Scientist: The target is a DUF4180 domain-containing protein, with this sequence: MKIEKVEAAGGNIAIVSSNEILIEDVQSALDLMATVQYEADCDRIIINKSLISERFFDLKTRLAGEILQKFINYRKKLAIVGDFSVYSSQSLKDFIYESNKGNAIFFLPSEEQAIEKLSI

The starting minibinder has this sequence: MRRLTRAERRERARAFRRAAAEELGVEIDDAAFRALDEPSDLDVVVLRLPDGDRLMYVEADGDDDGEPFALLLPR

Co-folded model of the target and the binder:
Amino acid sequence: MKIEKVEAAGGNIAIVSSNEILIEDVQSALDLMATVQYEADCDRIIINKSLISERFFDLKTRLAGEILQKFINYRKKLAIVGDFSVYSSQSLKDFIYESNKGNAIFFLPSEEQAIEKLSI
Amino acid sequence: MRRLTRAERRERARAFRRAAAEELGVEIDDAAFRALDEPSDLDVVVLRLPDGDRLMYVEADGDDDGEPFALLLPR
Repeated sequence: MKIEKVEAAGGNIAIVSSNEILIEDVQSALDLMATVQYEADCDRIIINKSLISERFFDLKTRLAGEILQKFINYRKKLAIVGDFSVYSSQSLKDFIYESNKGNAIFFLPSEEQAIEKLSI
Repeated sequence: MRRLTRAERRERARAFRRAAAEELGVEIDDAAFRALDEPSDLDVVVLRLPDGDRLMYVEADGDDDGEPFALLLPR
């Protein structure tokens, strides 16, 4: 896993990259948060959706709820970057829309938008 | 898009209240609970709390065959 730090309002934002899936269950999400905290001292994380298990985007698994609540409980912010128009589930579309209205969890088309949203 | 009966909406509201309390430690008061009984076509139900946080209840993929969950989104 590689971490790139980007300077923004309120400190650094971490952009994570890897050749492997980084988030596939609650434990891997906790490990990611801990690694970013120890190596980069960042509370705001940008990740491409390709590094997240597709089970996350299948809401009936409850994985999105379990994982995202951990980010929220640990006072982390997460921006997931990618093309979400590929999903046909209406519940996922509604979930993304409502998440994007807040200030903690974002689903956005680009890193540039993720940096912008996380910098507010 | 699935329409819920009045009984189904009330059952969903009770499940949401239980999930909020058990999973998140959030108590939904009676006024907010009655507001959850409102008709809705959405698979996601959102309750705005007095402190500005949003409590979200998600039922996946319509027709009750998903496993619902609650999520607390800070303001």

Colleague: Every structure and outcome here is computed, and none comes from a measurement.

Scientist: Could the binder mutation A60Y boost affinity for the target?

Colleague: No, it is predicted to reduce binding. A60 sits in a loop, resting against the target's L59 and K60. With tyrosine there, the binder cannot be placed reliably on the target. Perhaps a space that suits a methyl group is too tight for an aromatic ring. The starting design stays.

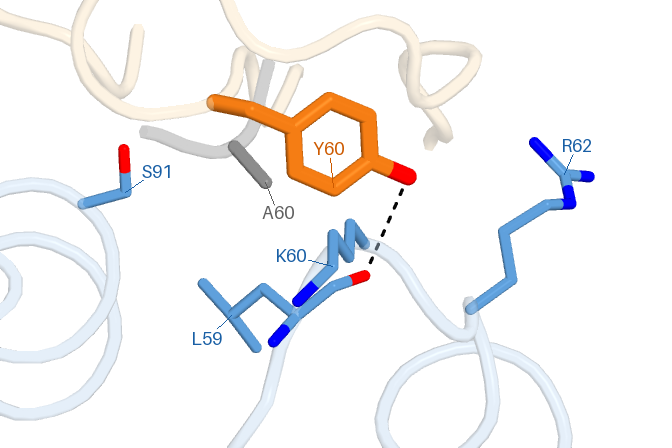
A60Y, with the old side chain in gray, the new one in orange and target residues L59, K60, R62 and S91 in blue. Only one of the repeated predictions is pictured each time, with dashes for its possible hydrogen bonds; some don't hold up in repeat predictions, and the text doesn't count them.

Scientist: Does a candidate with L24H and R48T bind more tightly or more loosely than the starting design?

Colleague: More tightly, by prediction, so both mutations carry forward. In the binder's first helix, H24 lies against the target's Q69 as leucine did, and its polar ring may better suit that amide. Position 48, in the first strand, has no lasting target contact with either side chain. Elsewhere, binder V58 gains contact with target L59, while binder R54 loses contact with target K101. Neither mutation can be credited alone.

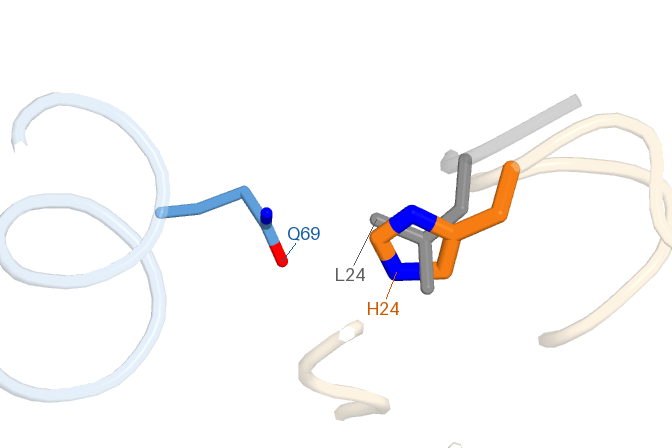
L24H beside the target's Q69.

Scientist: Is the interaction likely to be reinforced by R54V with P68F?

Colleague: No, it is expected to be severely undermined, and both are dropped. R54, in the binder's second strand, forms a salt bridge with target E98 and a hydrogen bond to its backbone. Valine's side chain can do neither. The binder's loop residue P68 bonds through its backbone to target R62, and replacing proline may loosen that loop. No dependable complex emerges, and either change could be responsible.

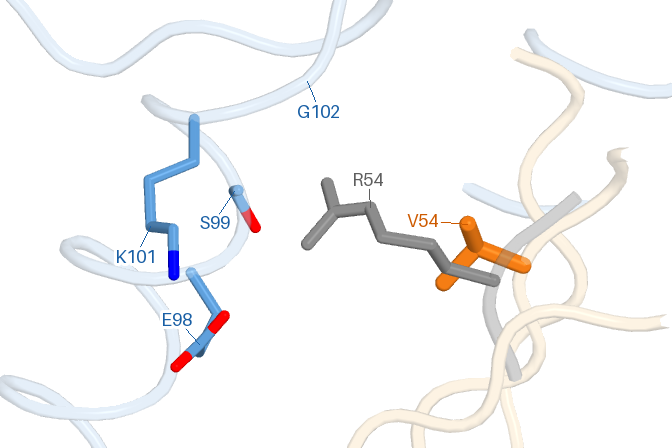
R54V with target residues E98, S99, K101 and G102.

Scientist: Could M56F strengthen binding?

Colleague: No, predicted binding falls, so methionine stays. From the second strand, M56 touches the target's F95 and E98. Phenylalanine keeps both and reaches target S99, and the binder's tail gains contacts. However, binder F69 parts from target F95, and the salt bridges from binder E23 to target R62 and binder R54 to target E98 disappear. A rigid ring may displace neighbors that flexible methionine accommodates.

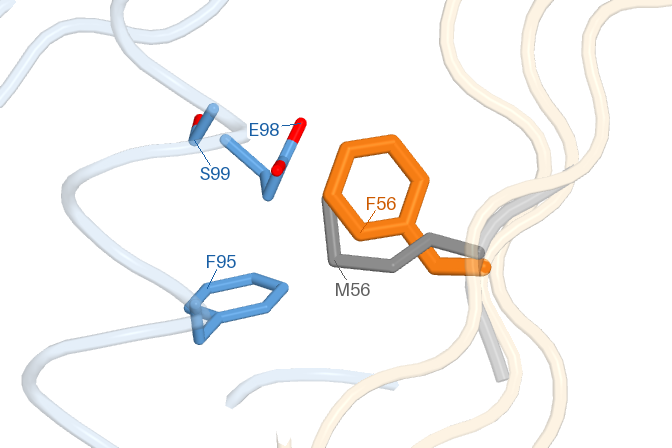
M56F with the target's F95, E98 and S99.

Scientist: With G66L and R75M, is binding tighter or looser than in the best design so far?

Colleague: Looser, as modelled, and neither is kept. Both are loop positions. L66 settles against target K60, which glycine only grazed, and M75 retains the backbone hydrogen bond to target N103. Binder E67 even adds a backbone bond to target R62. These contacts don't explain the decline, though the loop may need glycine's flexibility.

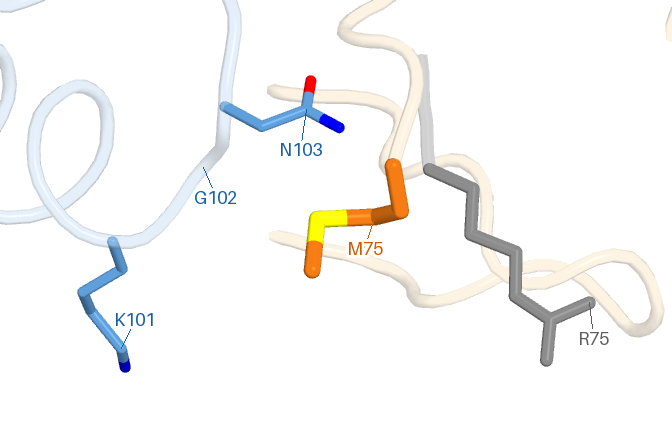
R75M near target residues K101, G102 and N103.

Scientist: Are A7S, R17L and A19E together likely to reinforce the interaction?

Colleague: Yes, the predicted gain is large, and this becomes the best design so far. All three lie in the first helix, with no stable target contact before or after. The binder actually loses E23's salt bridge to target R62, D43's backbone bond to target D94 and V58's contact with target L59, so the interface offers no explanation. The mutations make the binder more negative and might affect its fold, but their contributions can't be separated.

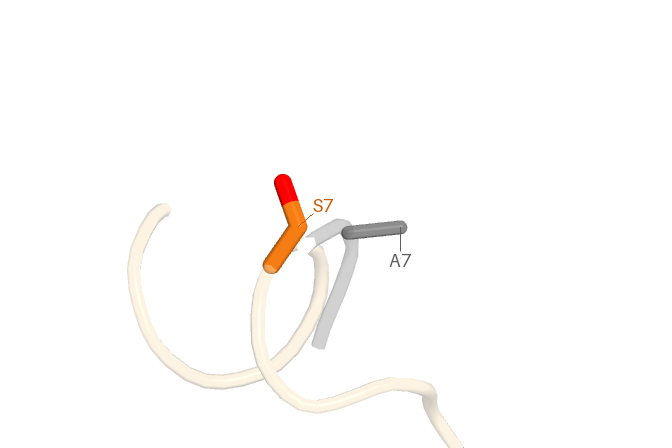
A7S, with no target residue near enough to be drawn.

Scientist: Could F16A raise affinity?

Colleague: No, it is expected to lower it, so F16 remains. Neither residue at this first-helix position holds a contact with the target, and the only interface change is added packing of binder D61 against target S91. Removing a large hydrophobic ring might weaken the binder's own fold.

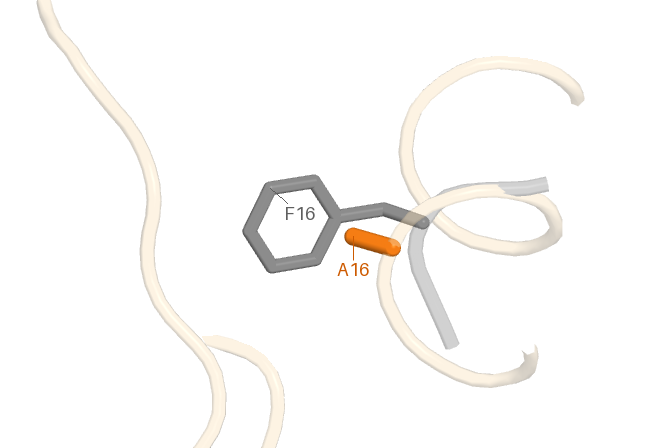
F16A, with no target residue within drawing range.

Scientist: Does the P39A candidate hold the target more tightly or more loosely?

Colleague: More tightly in the prediction, so P39A carries forward. This loop position makes no sustained target contact as proline or alanine. Binder V58 regains target L59, while binder P68 loses its backbone bond to target R62. Freeing the loop from proline's constraint may let the binder seat itself differently.

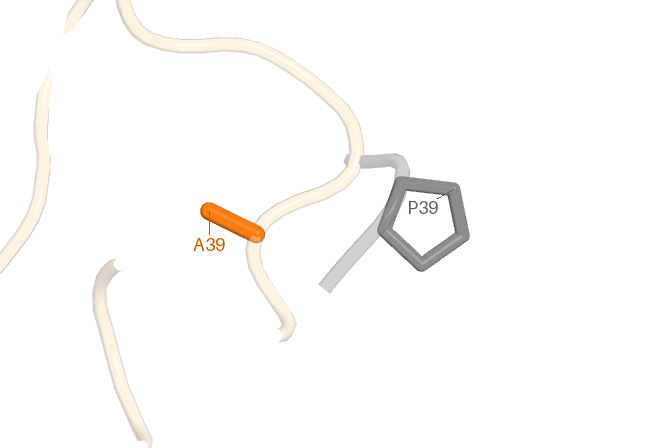
P39A, with the old binder overlaid on the new pose and no target residue close enough to show.

Scientist: Is A70Y likely to reinforce the interaction?

Colleague: No, the modelled interaction weakens, and alanine stays. A70, in the third strand, just brushes target Q69. Tyrosine, for all its size, only skims target G65 and Q69, and binder V58 loses target L59. The added bulk seems to find no pocket to fill.

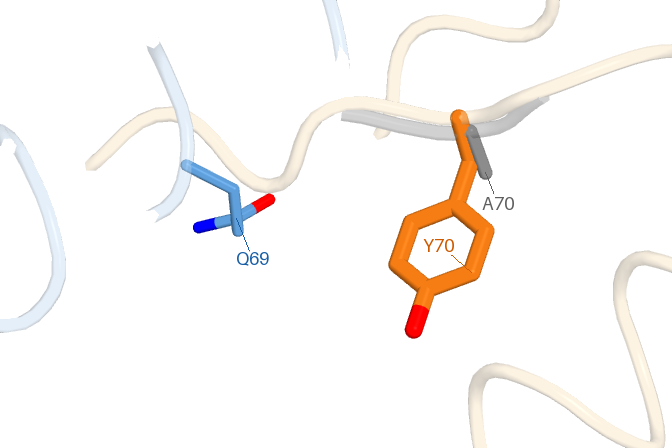
A70Y beside the target's Q69.

Scientist: Could R54D with A60T boost binding?

Colleague: No, computed binding drops, and both are discarded. Aspartate at binder position 54 gives up arginine's salt bridge and hydrogen bond to target E98, as one might expect of a short, negative side chain near a glutamate. T60 still meets target L59 and K60. Binder L71 gains target G65, and binder V58 loses target L59. The missing charge pair is a plausible cause, though threonine may contribute.

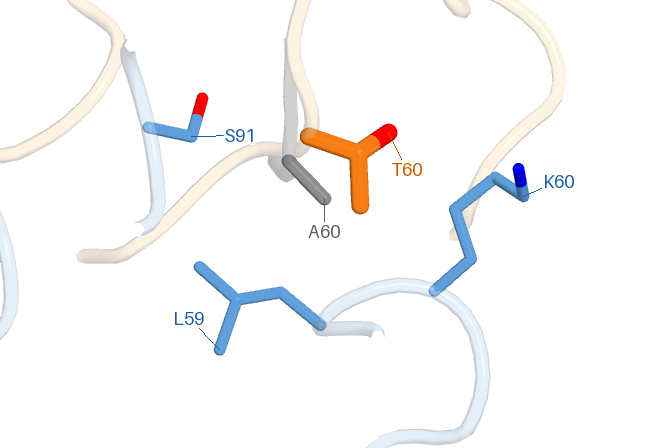
A60T with target residues L59, K60 and S91.

Scientist: Do A70N and L71E make binding tighter or looser?

Colleague: Far looser, by prediction, so neither is kept. In the third strand, A70 hardly reaches target Q69, but L71 nestles among the target's L68, Q69, I72 and F95. The candidate has no trustworthy bound arrangement. Burying glutamate's charge in that largely hydrophobic patch would probably be costly, although the asparagine's share is unknown.

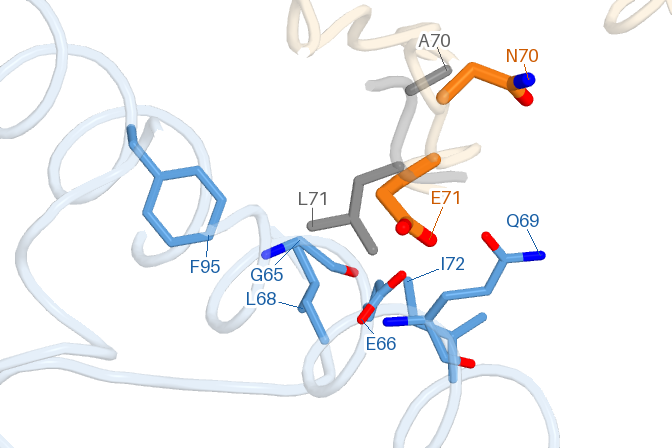
L71E and A70N with the target's G65, E66, L68, Q69, I72 and F95.

Scientist: Would H24L, D61H and R75L together reinforce the interaction?

Colleague: No, they are predicted to weaken it greatly, and all are dropped. The binder's loop residue D61 makes hydrogen bonds with target S89 and S91, whereas histidine merely grazes S91. A small carboxylate is well suited to accepting bonds from serine hydroxyls and backbone amides, so this loss may matter most. But the restored L24 also makes only faint contact with target Q69, and binder D63 leaves target K60. L75 keeps the backbone bond to target N103.

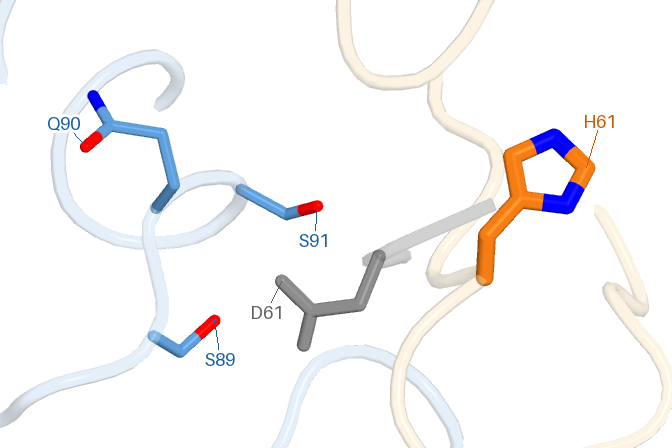
D61H with target residues S89, Q90 and S91.

Scientist: Could R75Q increase affinity?

Colleague: No, predicted binding stays about level, and arginine is retained. This last binder residue bonds to target N103 through its backbone, which glutamine does too, so the arginine side chain seems dispensable. Binder P68 regains its backbone bond to target R62 without evident benefit.

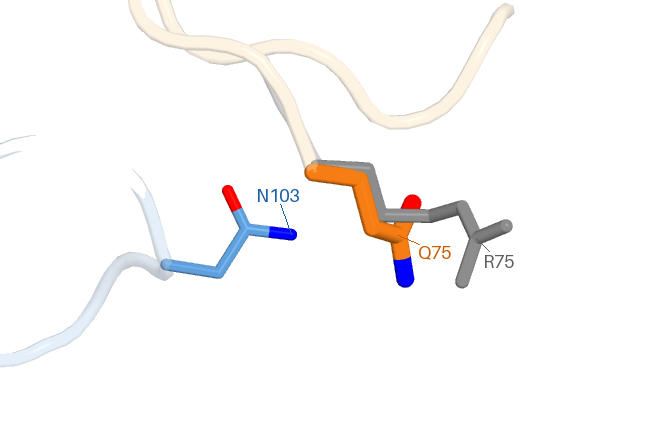
R75Q beside the target's N103.

Scientist: Does V44Y bind more tightly or more loosely than the best design so far?

Colleague: Much more loosely, as modelled, so valine stays. From the first strand, V44 fits against the target's S91, D94 and F95, while tyrosine keeps only D94. Binder V58 also loses target F95, and hydrogen bonds vanish from binder D43 to target S91 and binder D61 to target S89. The larger ring may wedge this part of the interface apart.

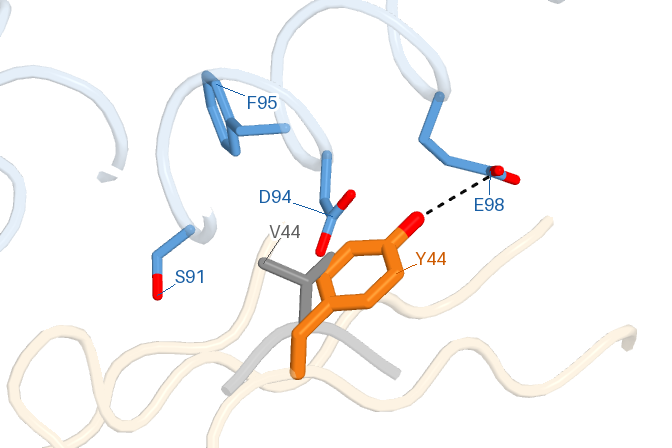
V44Y with target residues S91, D94, F95 and E98.

Scientist: Is the interaction likely to be strengthened by L72R?

Colleague: No, it is expected to weaken, and leucine remains. Either residue at this third-strand position makes a backbone hydrogen bond to target Q69. The losses are elsewhere: binder R54 loses both its links to target E98, and binder D43 its bond to target S91. That suggests an indirect shift in how the sheet sits.

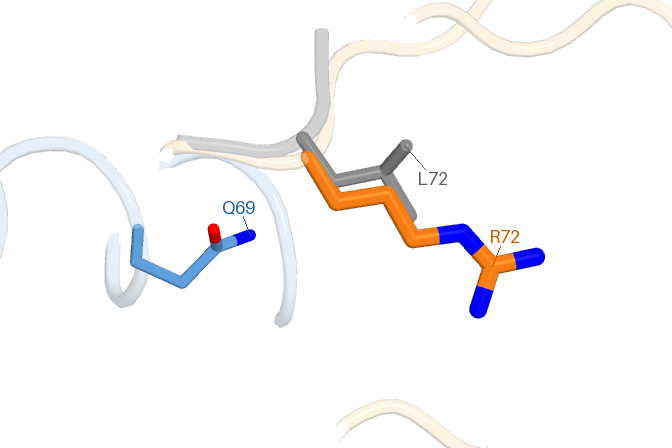
L72R beside the target's Q69.

Scientist: Could M56T with L71V improve binding?

Colleague: No, predicted binding declines, and neither carries forward. Both shorter side chains still reach target F95, but T56 loses target E98, and V71 loses target L68, Q69 and I72. Binder F69 also comes away from target F95. The pair probably leaves the center of the interface underfilled.

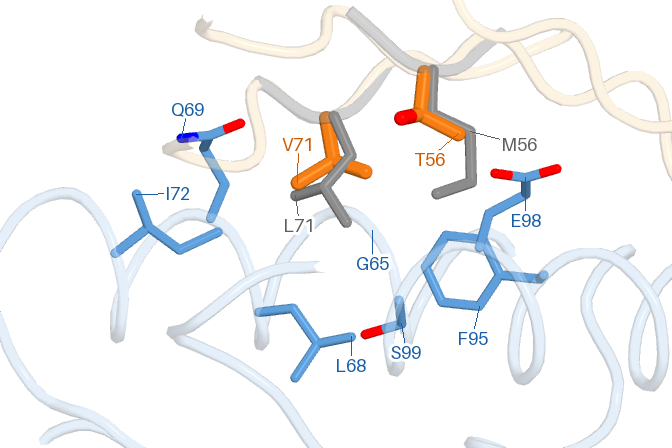
L71V and M56T with target residues including L68, Q69, I72, F95 and E98.

Scientist: Is binding tighter or looser with R54W, L71V and L72P?

Colleague: Far looser in the prediction, so all three are discarded. The binder's placement is too uncertain to assign new contacts. Tryptophan cannot replace arginine's salt bridge to target E98, and valine has less reach than leucine. Proline lacks a backbone amide hydrogen and may distort the strand where binder L72 bonds to target Q69. Any of these could contribute.

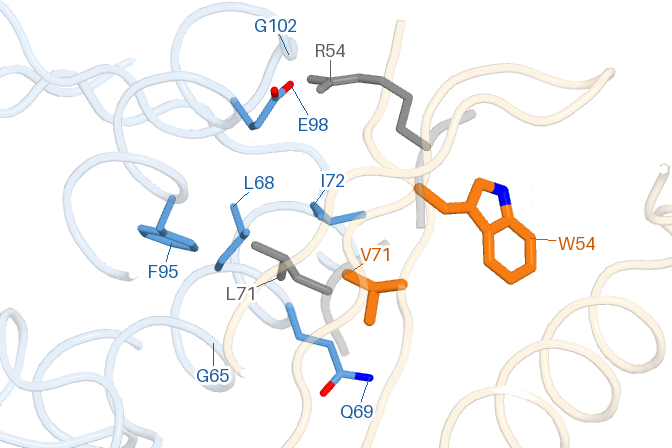
L71V and R54W with target residues including L68, Q69, I72, F95 and E98.

Scientist: Is P74A likely to reinforce the interaction?

Colleague: No, the computed interaction is weaker, so proline stays. In the binder's tail, P74 rests on the target's I72 and A104, while alanine only brushes target I72 and N103. Proline's ring probably supplies nonpolar surface and steadies the tail. Binder V58 also loses target L59.

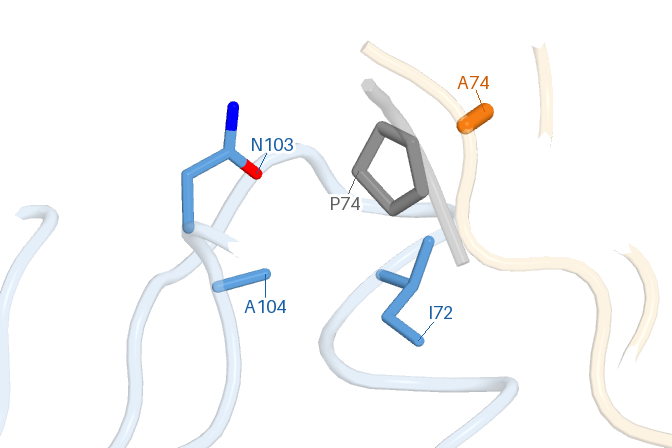
P74A with the target's I72, N103 and A104.

Scientist: Could F69W with L71Y boost affinity?

Colleague: No, predicted affinity falls sharply, and neither is kept. In the third strand, W69 preserves phenylalanine's contacts with target L59, R62, G65 and F95, and adds a hydrogen bond to the L59 backbone. Y71 retains target Q69, I72 and F95 but loses L68. Binder D63, E67 and P74 separate from target K60, R62 and A104, respectively. Two larger side chains may prop the surfaces apart, outweighing the new bond.

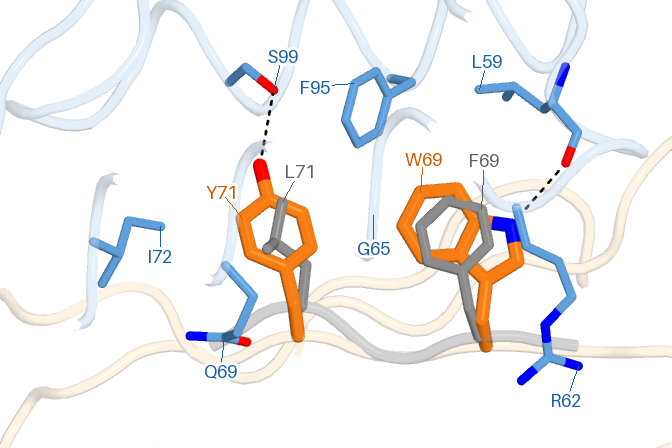
L71Y and F69W with target residues including L59, R62, G65, Q69, I72 and F95.

Scientist: Which design is best overall?

Colleague: The one carrying A7S, R17L, A19E, L24H, P39A and R48T. It is predicted to bind far better than the start, with a confidently modelled interface. Its sequence is: MRRLTRSERRERARAFLREAAEEHGVEIDDAAFRALDEASDLDVVVLTLPDGDRLMYVEADGDDDGEPFALLLPR

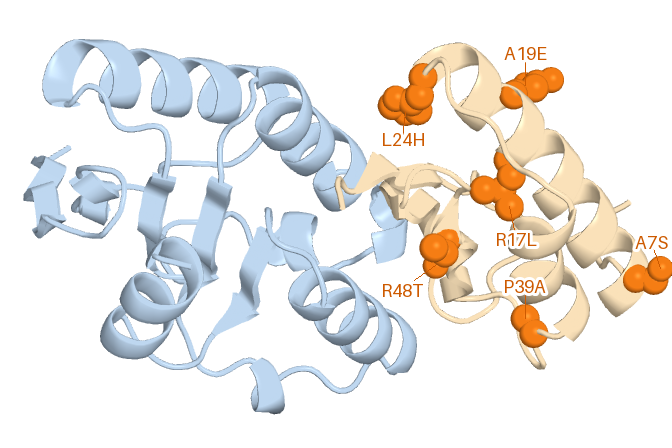
The whole final complex, with the target in pale blue, the binder in pale orange and side chains that differ from the start as orange spheres.

Scientist: What does this target want from a binder?

Colleague: The predictions favor a closely fitted hydrophobic sheet over the target's L59, L68, I72 and F95. On the binder, that means compact valines at 44 and 58, flexible methionine at 56, phenylalanine at 69 and leucine at 71, flanked by a small residue at 60 and proline at 74.

Around that center, they favor polar anchors: binder R54 paired with target E98, and binder D61 bonded to target S89 and S91. Binder positions 72 and 75 add backbone bonds to target Q69 and N103.

The predicted gains come from the binder's first helix, position 39 and the pairing of H24 with T48, and of the changed residues only H24 steadily touches the target. The predictions therefore favor adjusting the supporting scaffold while keeping binder F16, and avoiding bigger rings, shortened side chains or buried charge at the center, as well as the loss of either polar anchor.